Nanobody variants against a toxin from Acidobacteriota

Target toxin sequence: MAKYIITAQAEKDIDEILIYIATDNLDAALVFNNRLTDLFEMLADNTQAGRERPELKEELRSFPEDNYLIFYRLWGGKVAIVRVLYAARDLDELFA

Starting nanobody sequence, numbered sequentially along the chain: EVQLVESGGGVVQPGGSLRLSCAASGSSSRINLMAWYRQAPGKQRELVALILSLGGTSSADSVKGRFTISRVNAKDTVYLQMNSLRPEDTALYYCYMRPGYSSPGSQYWGQGTLVTVSS

All structures and binding outcomes below are computational estimates, and none has been measured.

Variant 1. L54Y, T57L, S58N and G105N together were predicted to impair binding relative to the starting design. In that design, binder Leu54 in CDR2 lay against the target's helical Glu11, Lys12 and Asp15, and binder Ser58 hydrogen-bonded to the backbone of target Ala22. Binder Thr57 and Gly105 only grazed the target. The variant could not be placed reliably, so crowding by the tyrosine remained just one possible cause. The starting design stayed as the incumbent.

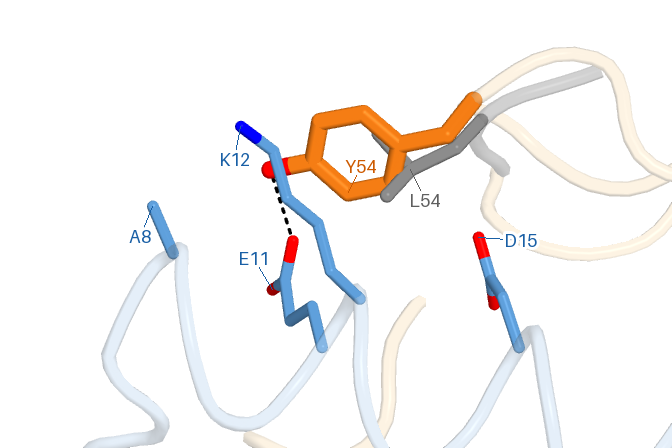
L54Y beside target Glu11, Lys12 and Asp15, with the old side chain in gray, the new one in orange and target residues in blue. These views use one predicted model apiece and draw its polar contacts as dashes; the text counts only contacts that most of the models share.

Variant 2. With S58I and S59W in CDR2, predicted binding was essentially unchanged. Binder Ile58 still touched target Ala22 but had no hydroxyl to bond to its backbone. Binder Ser59 had brushed target Leu26, whereas Trp59 found no lasting partner. The nanobody also docked differently, which made these local changes hard to interpret. Neither edit was kept.

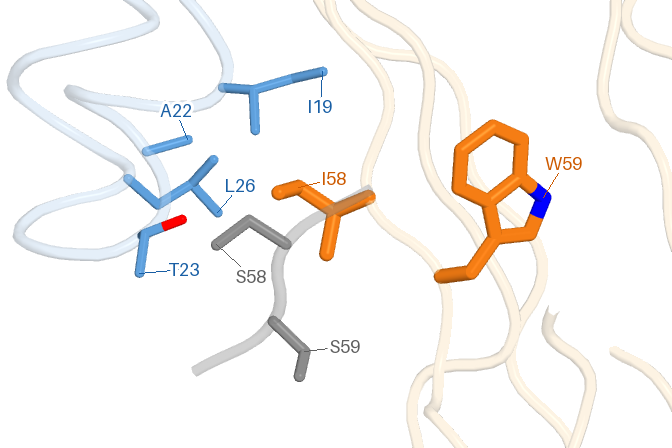
S58I and S59W near target Ile19, Ala22, Thr23 and Leu26.

Variant 3. L54W with Y101S underperformed in silico, and no dependable complex emerged. The edits put a large ring system where binder Leu54 had met target Glu11, Lys12 and Asp15, and removed the CDR3 tyrosine that had rested on target Ile6. Both variants with an aromatic at position 54 had now ranked worse, suggesting a poor fit, though neither tested that edit alone. The incumbent was retained.

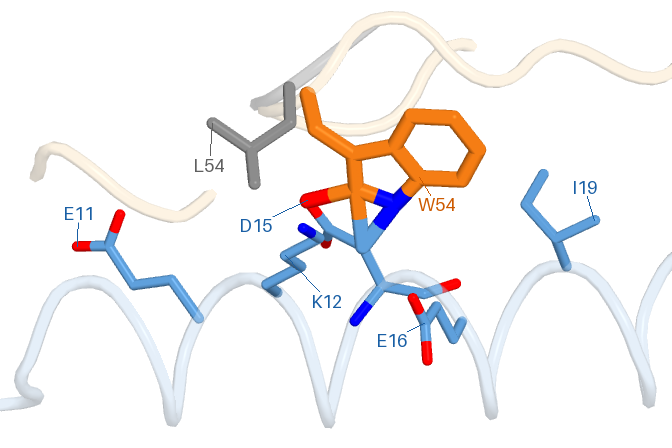
L54W with target Glu11, Lys12, Asp15, Glu16 and Ile19.

Variant 4. Predicted binding was weaker with R30K, L50A and R98Y, and they were dropped. In the incumbent, CDR1 Arg30 formed a salt bridge with target Glu11, CDR2 Leu50 covered target Leu26, and CDR3 Arg98 hydrogen-bonded to target Asn34. Lysine keeps the charge but has less reach than arginine, and alanine offers little hydrophobic surface. The variant's placement was too uncertain to show which change mattered.

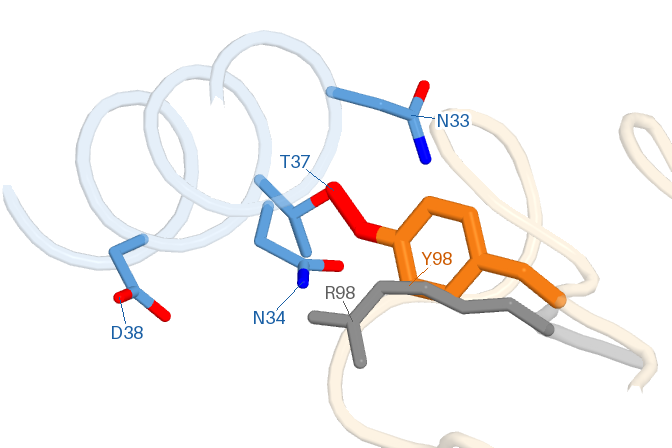
R98Y next to target Asn33, Asn34, Thr37 and Asp38.

Variant 5. The combination of R30K, L33N and S58I ranked worse, again without a trustworthy docking. Binder Leu33 in CDR1 had nestled against target Leu30 and Asn33, and a polar asparagine would be expected to suit that leucine less well. The binder's salt bridge to target Glu11 and its hydrogen bond to target Ala22 were also put at risk, so no single cause could be assigned. The incumbent stood.

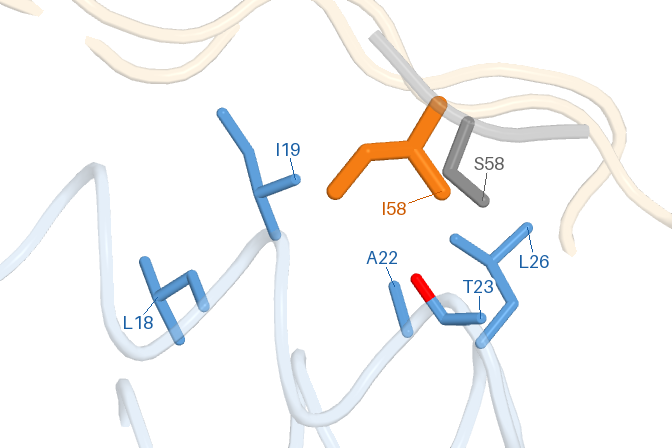
S58I among target Leu18, Ile19, Ala22, Thr23 and Leu26.

Variant 6. L52P, L54R, G55H and P104R left predicted binding about level. In CDR2, Pro52 kept Leu52's contacts with target Asp15 and Ile19 but lost Leu18. Binder Arg54 touched target Lys12 and preserved the backbone hydrogen bond to Asp15, while binder His55 skimmed target Ile19. Binder Ser53 switched its hydrogen bond from target Glu11 to Asp15. In CDR3, Arg104 traded proline's packing against target Tyr4, Thr37 and Glu41 for a salt bridge to Asp38 and a backbone hydrogen bond to Glu41. Gains and losses may have cancelled, and the edits were not adopted.

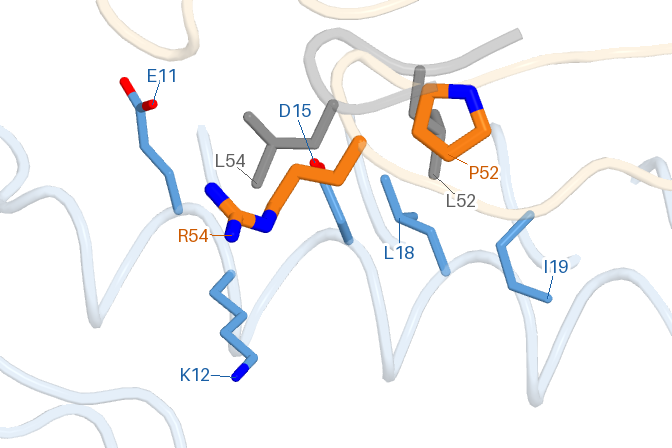
L54R and L52P alongside target Glu11, Lys12, Asp15, Leu18 and Ile19.

Variant 7. S29Y, L52A and G100S were predicted to improve binding. Binder Ala52 touched only target Asp15, giving up Leu18 and Ile19, and binder Ser53 gained a hydrogen bond to Asp15. A smaller side chain may have let CDR2 settle more favorably against this helix. Binder Ser100 kept glycine's backbone hydrogen bond to target Tyr4, while binder Tyr29 made no persistent contact and Tyr101 left target Ile6. Credit could not be divided among the edits, and all passed into the new incumbent.

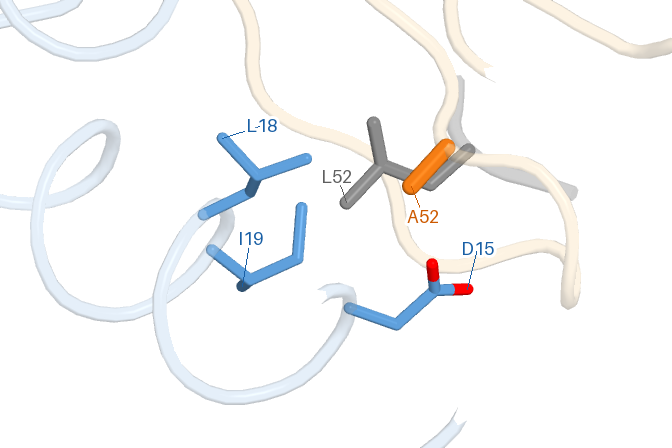
L52A facing target Asp15, Leu18 and Ile19.

Variant 8. Adding S100I and G105T in CDR3 reduced predicted binding. Binder Ile100 only just reached target Ile6 and lacked the backbone hydrogen bond that Ser100 had made to target Tyr4. Binder Thr105 lost glycine's backbone hydrogen bond to target Asp38. Elsewhere, binder Tyr96 lost its bond to target Asn34, although framework Tyr37 gained contact with target Leu30. The missing hydrogen bonds plausibly outweighed that gain, and the incumbent was unchanged.

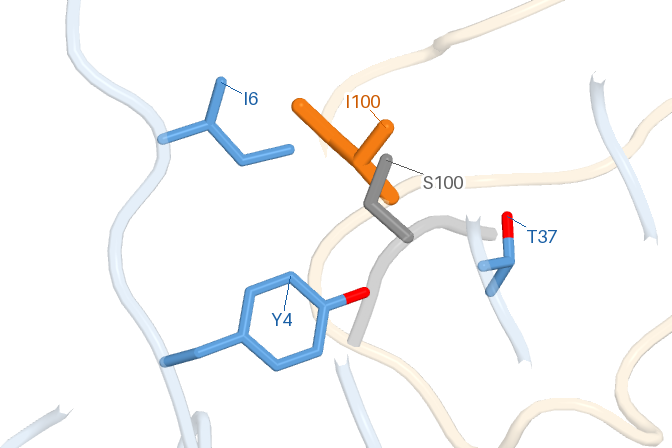
S100I near target Tyr4, Ile6 and Thr37.

Variant 9. A52L, L54A and P104G ranked far worse and were discarded. They restored the bulk at binder position 52, shortened the leucine lying over target Glu11, Lys12 and Asp15, and replaced the rigid proline touching target Glu41 with flexible glycine. No credible complex was obtained. Since Leu52 had been accommodated in the starting design, its size alone was not an adequate explanation.

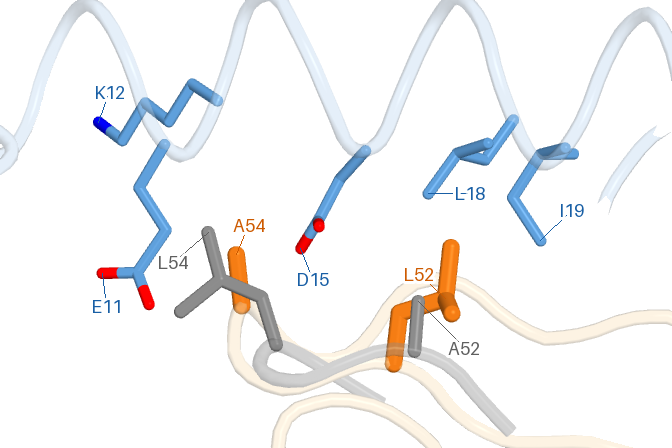
L54A and A52L with target Glu11, Lys12, Asp15, Leu18 and Ile19.

Variant 10. Predicted binding was much weaker with L50H and S100I, and the binding mode was left unresolved. Binder Leu50 had contacted target Leu26 and Leu30, a greasy surface unlikely to satisfy histidine's polar ring nitrogens. Binder Ser100, with its backbone hydrogen bond to target Tyr4, was replaced at the same time, so the histidine's share of the loss was uncertain. Neither edit was carried forward.

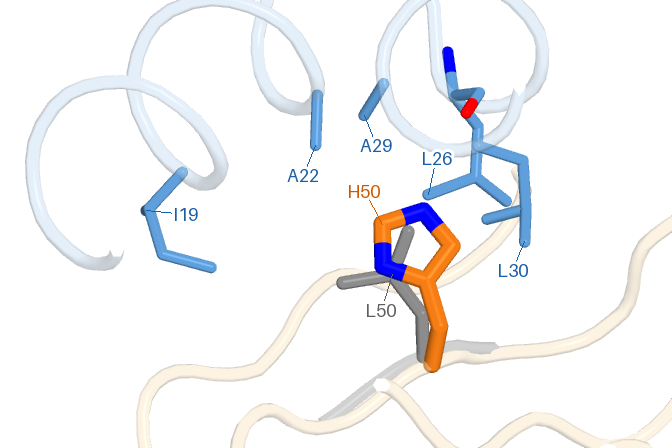
L50H, overlaid on the earlier design's pose, with target Ile19, Ala22, Leu26, Ala29 and Leu30.

Variant 11. S58A, S100I and G105T outperformed the incumbent in silico and were adopted. Binder Ala58 stayed against target Ala22 without serine's hydrogen bond, and binder Thr105 again lost the bond to target Asp38. This time binder Ile100 both held the backbone hydrogen bond to target Tyr4 and packed against Ile6, a good hydrophobic match on that strand. Only S58A separated this design from variant 8, so it made the difference in this background. The contacts did not reveal how a CDR2 edit helped CDR3 engage.

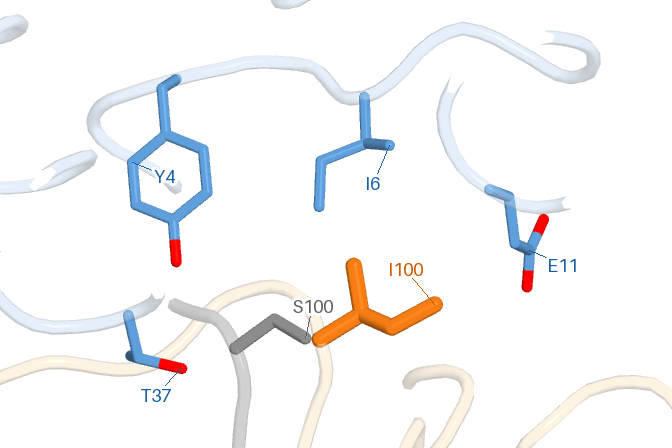
S100I with target Tyr4, Ile6, Glu11 and Thr37.

Variant 12. L50F, L54I, Y96H and R98W were predicted to impair binding. Binder Phe50 spread beyond target Ala22 and Leu26 to Leu18, Ile19, Ala29 and Leu30, but binder Ala58 lost Ala22. Binder Ile54 reproduced leucine's contacts. In CDR3, His96 gave up tyrosine's contact with target Leu30, while Trp98 left target Thr37 to touch Leu30 and hydrogen-bond to Asn34. The broader contact did not pay off, perhaps because the larger rings displaced their neighbors. The incumbent remained.

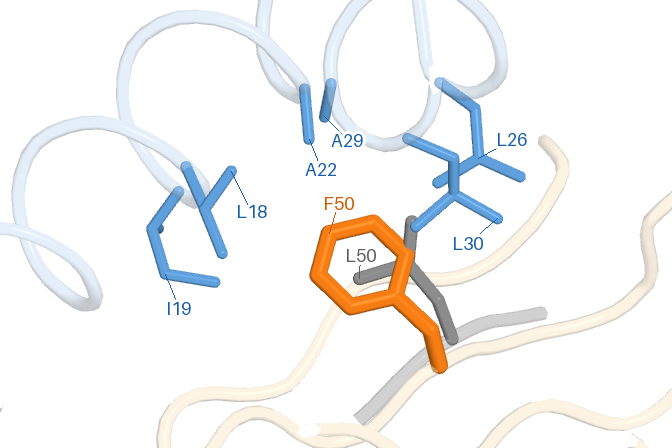
L50F amid target Leu18, Ile19, Ala22, Leu26, Ala29 and Leu30.

Variant 13. With S28I, L54A, Y101L and P104G, predicted binding was stronger, giving a new incumbent. Binder Ala54 kept all of leucine's contacts with target Glu11, Lys12 and Asp15. Binder Leu101 exchanged tyrosine's contact with target Ala2 for a hydrogen bond between its backbone and that of Lys3. Binder Gly104 only grazed the target, and Ile28 stayed clear. In CDR1, Tyr29 reached target Ile5 and Asn32 moved its hydrogen bond from target Asn33 to Tyr4. Binder Ser53 now touched target Glu11 without bonding to it, and binder Leu50 left target Ala22. Better engagement of the target's N-terminal segment may explain the gain. L54A and P104G had also appeared in variant 9, so their value apparently depended on the surrounding sequence.

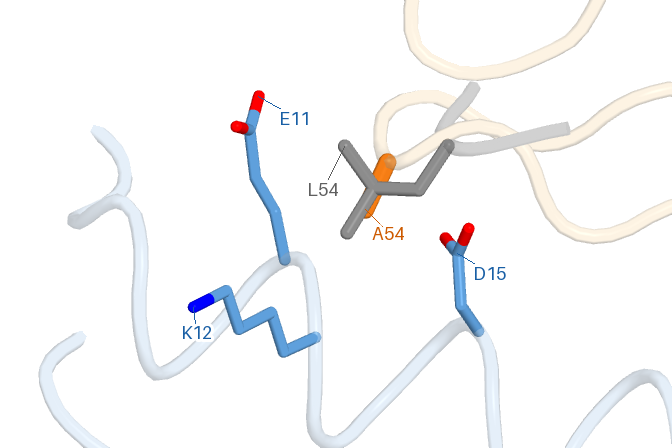
L54A opposite target Glu11, Lys12 and Asp15.

Variant 14. R30I with G55I underperformed badly in silico and yielded no convincing placement. Isoleucine could not replace binder Arg30's salt bridge to target Glu11. Binder Gly55 had hydrogen-bonded through its backbone to target Asp15, and a branched side chain may have distorted that turn. Either loss could have been responsible, and both edits were rejected.

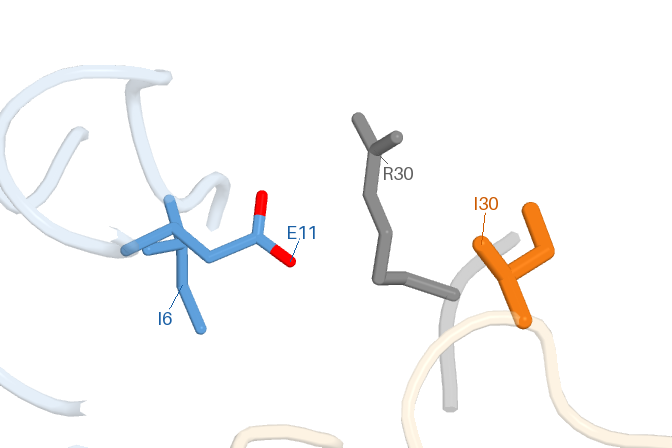
R30I beside target Ile6 and Glu11.

Variant 15. Predicted binding improved with S53A and R98N, which joined the incumbent. Binder Ala53 preserved serine's contact with target Glu11 and its backbone hydrogen bond to Asp15, so the hydroxyl appeared dispensable. Binder Arg98 had touched target Asn34 and Thr37, hydrogen-bonding to the former; the shorter Asn98 bonded to target Asn33 instead. Binder Asn32 gained contact with target Thr37, possibly using space the arginine had vacated. The two edits were not tested separately.

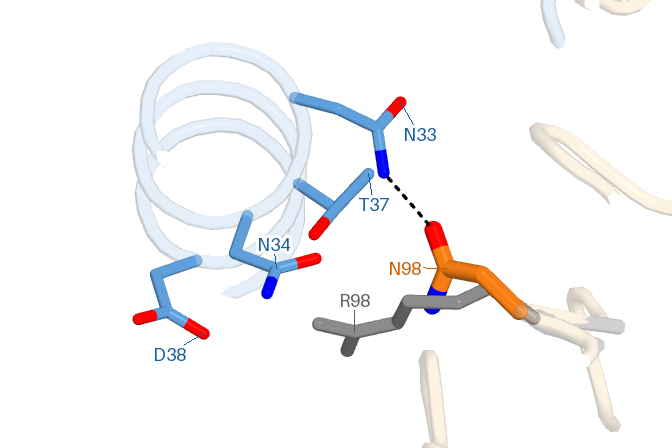
R98N near target Asn33, Asn34, Thr37 and Asp38.

Variant 16. L33I, A54I, I100V and G104E ranked much worse. Binder Ile33 added target Leu18 to its contacts, Ile54 matched alanine's, and Glu104 remained marginal near target Lys3 and Glu41. The shorter Val100 kept target Tyr4 but lost Ile6. Binder Arg30 and Leu50 picked up target Ile6 and Leu30 respectively, while binder Asn32 and Ala53 lost target Thr37 and Glu11. Repulsion between binder Glu104 and target Glu41 may have contributed, but these modest shifts did not fully explain so large a drop. The edits were set aside.

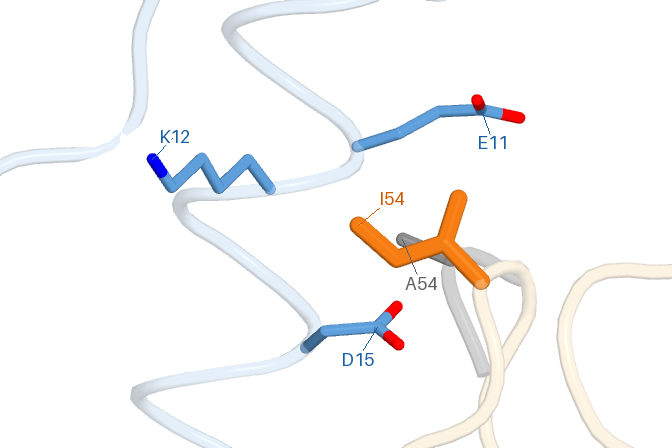
A54I with target Glu11, Lys12 and Asp15.

The best design was variant 15, which had a confidently modelled interface and ranked far better than the start. It carried S28I, S29Y, L52A, S53A, L54A, S58A, R98N, G100I, Y101L, P104G and G105T.

Final nanobody sequence: EVQLVESGGGVVQPGGSLRLSCAASGSIYRINLMAWYRQAPGKQRELVALIAAAGGTASADSVKGRFTISRVNAKDTVYLQMNSLRPEDTALYYCYMNPILSSGTSQYWGQGTLVTVSS

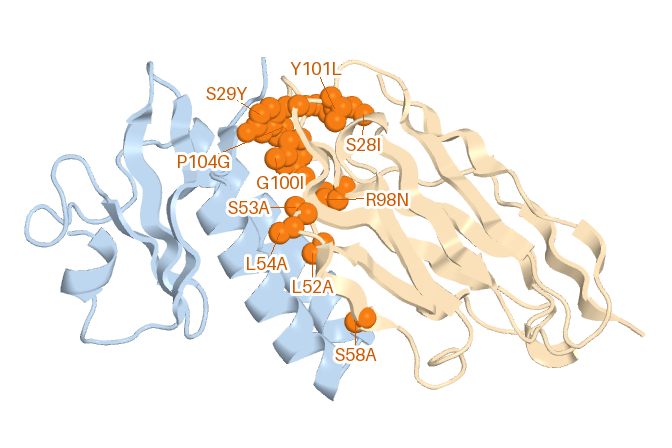
The whole final complex, with the target in pale blue, the binder in pale orange and side chains that differ from the start as orange spheres.

The predictions favored a compact CDR2, with alanines at binder positions 52 to 54 and glycines at 55 and 56, presenting backbone hydrogen bonds to target Asp15. Binder Arg30 supplied the positive charge for target Glu11. The hydrophobic patch at target Leu26 and Leu30 was covered by binder Leu33, Leu47, Leu50 and Tyr96. Alanine was preferred to serine at binder position 58, although it made no direct contact in the final model.

The target's N-terminal segment favored hydrophobic packing combined with hydrogen bonds. Binder Ile100 lay on target Tyr4 and Ile6, Tyr29 covered Ala2 and Ile5, and Leu101 paired with the backbone of Lys3. Polar groups completed the interface: binder Asn32 bonded to target Tyr4, Asn98 to Asn33, Tyr96 to Asn34, and Thr105 to Tyr4 and Glu41.

The predictions argued against variants that replaced binder Arg30, Leu33 or Leu50, put aromatics or isoleucine at position 54, or shortened Ile100 to valine. Each of those changes came with other edits, so these are cautions rather than isolated effects.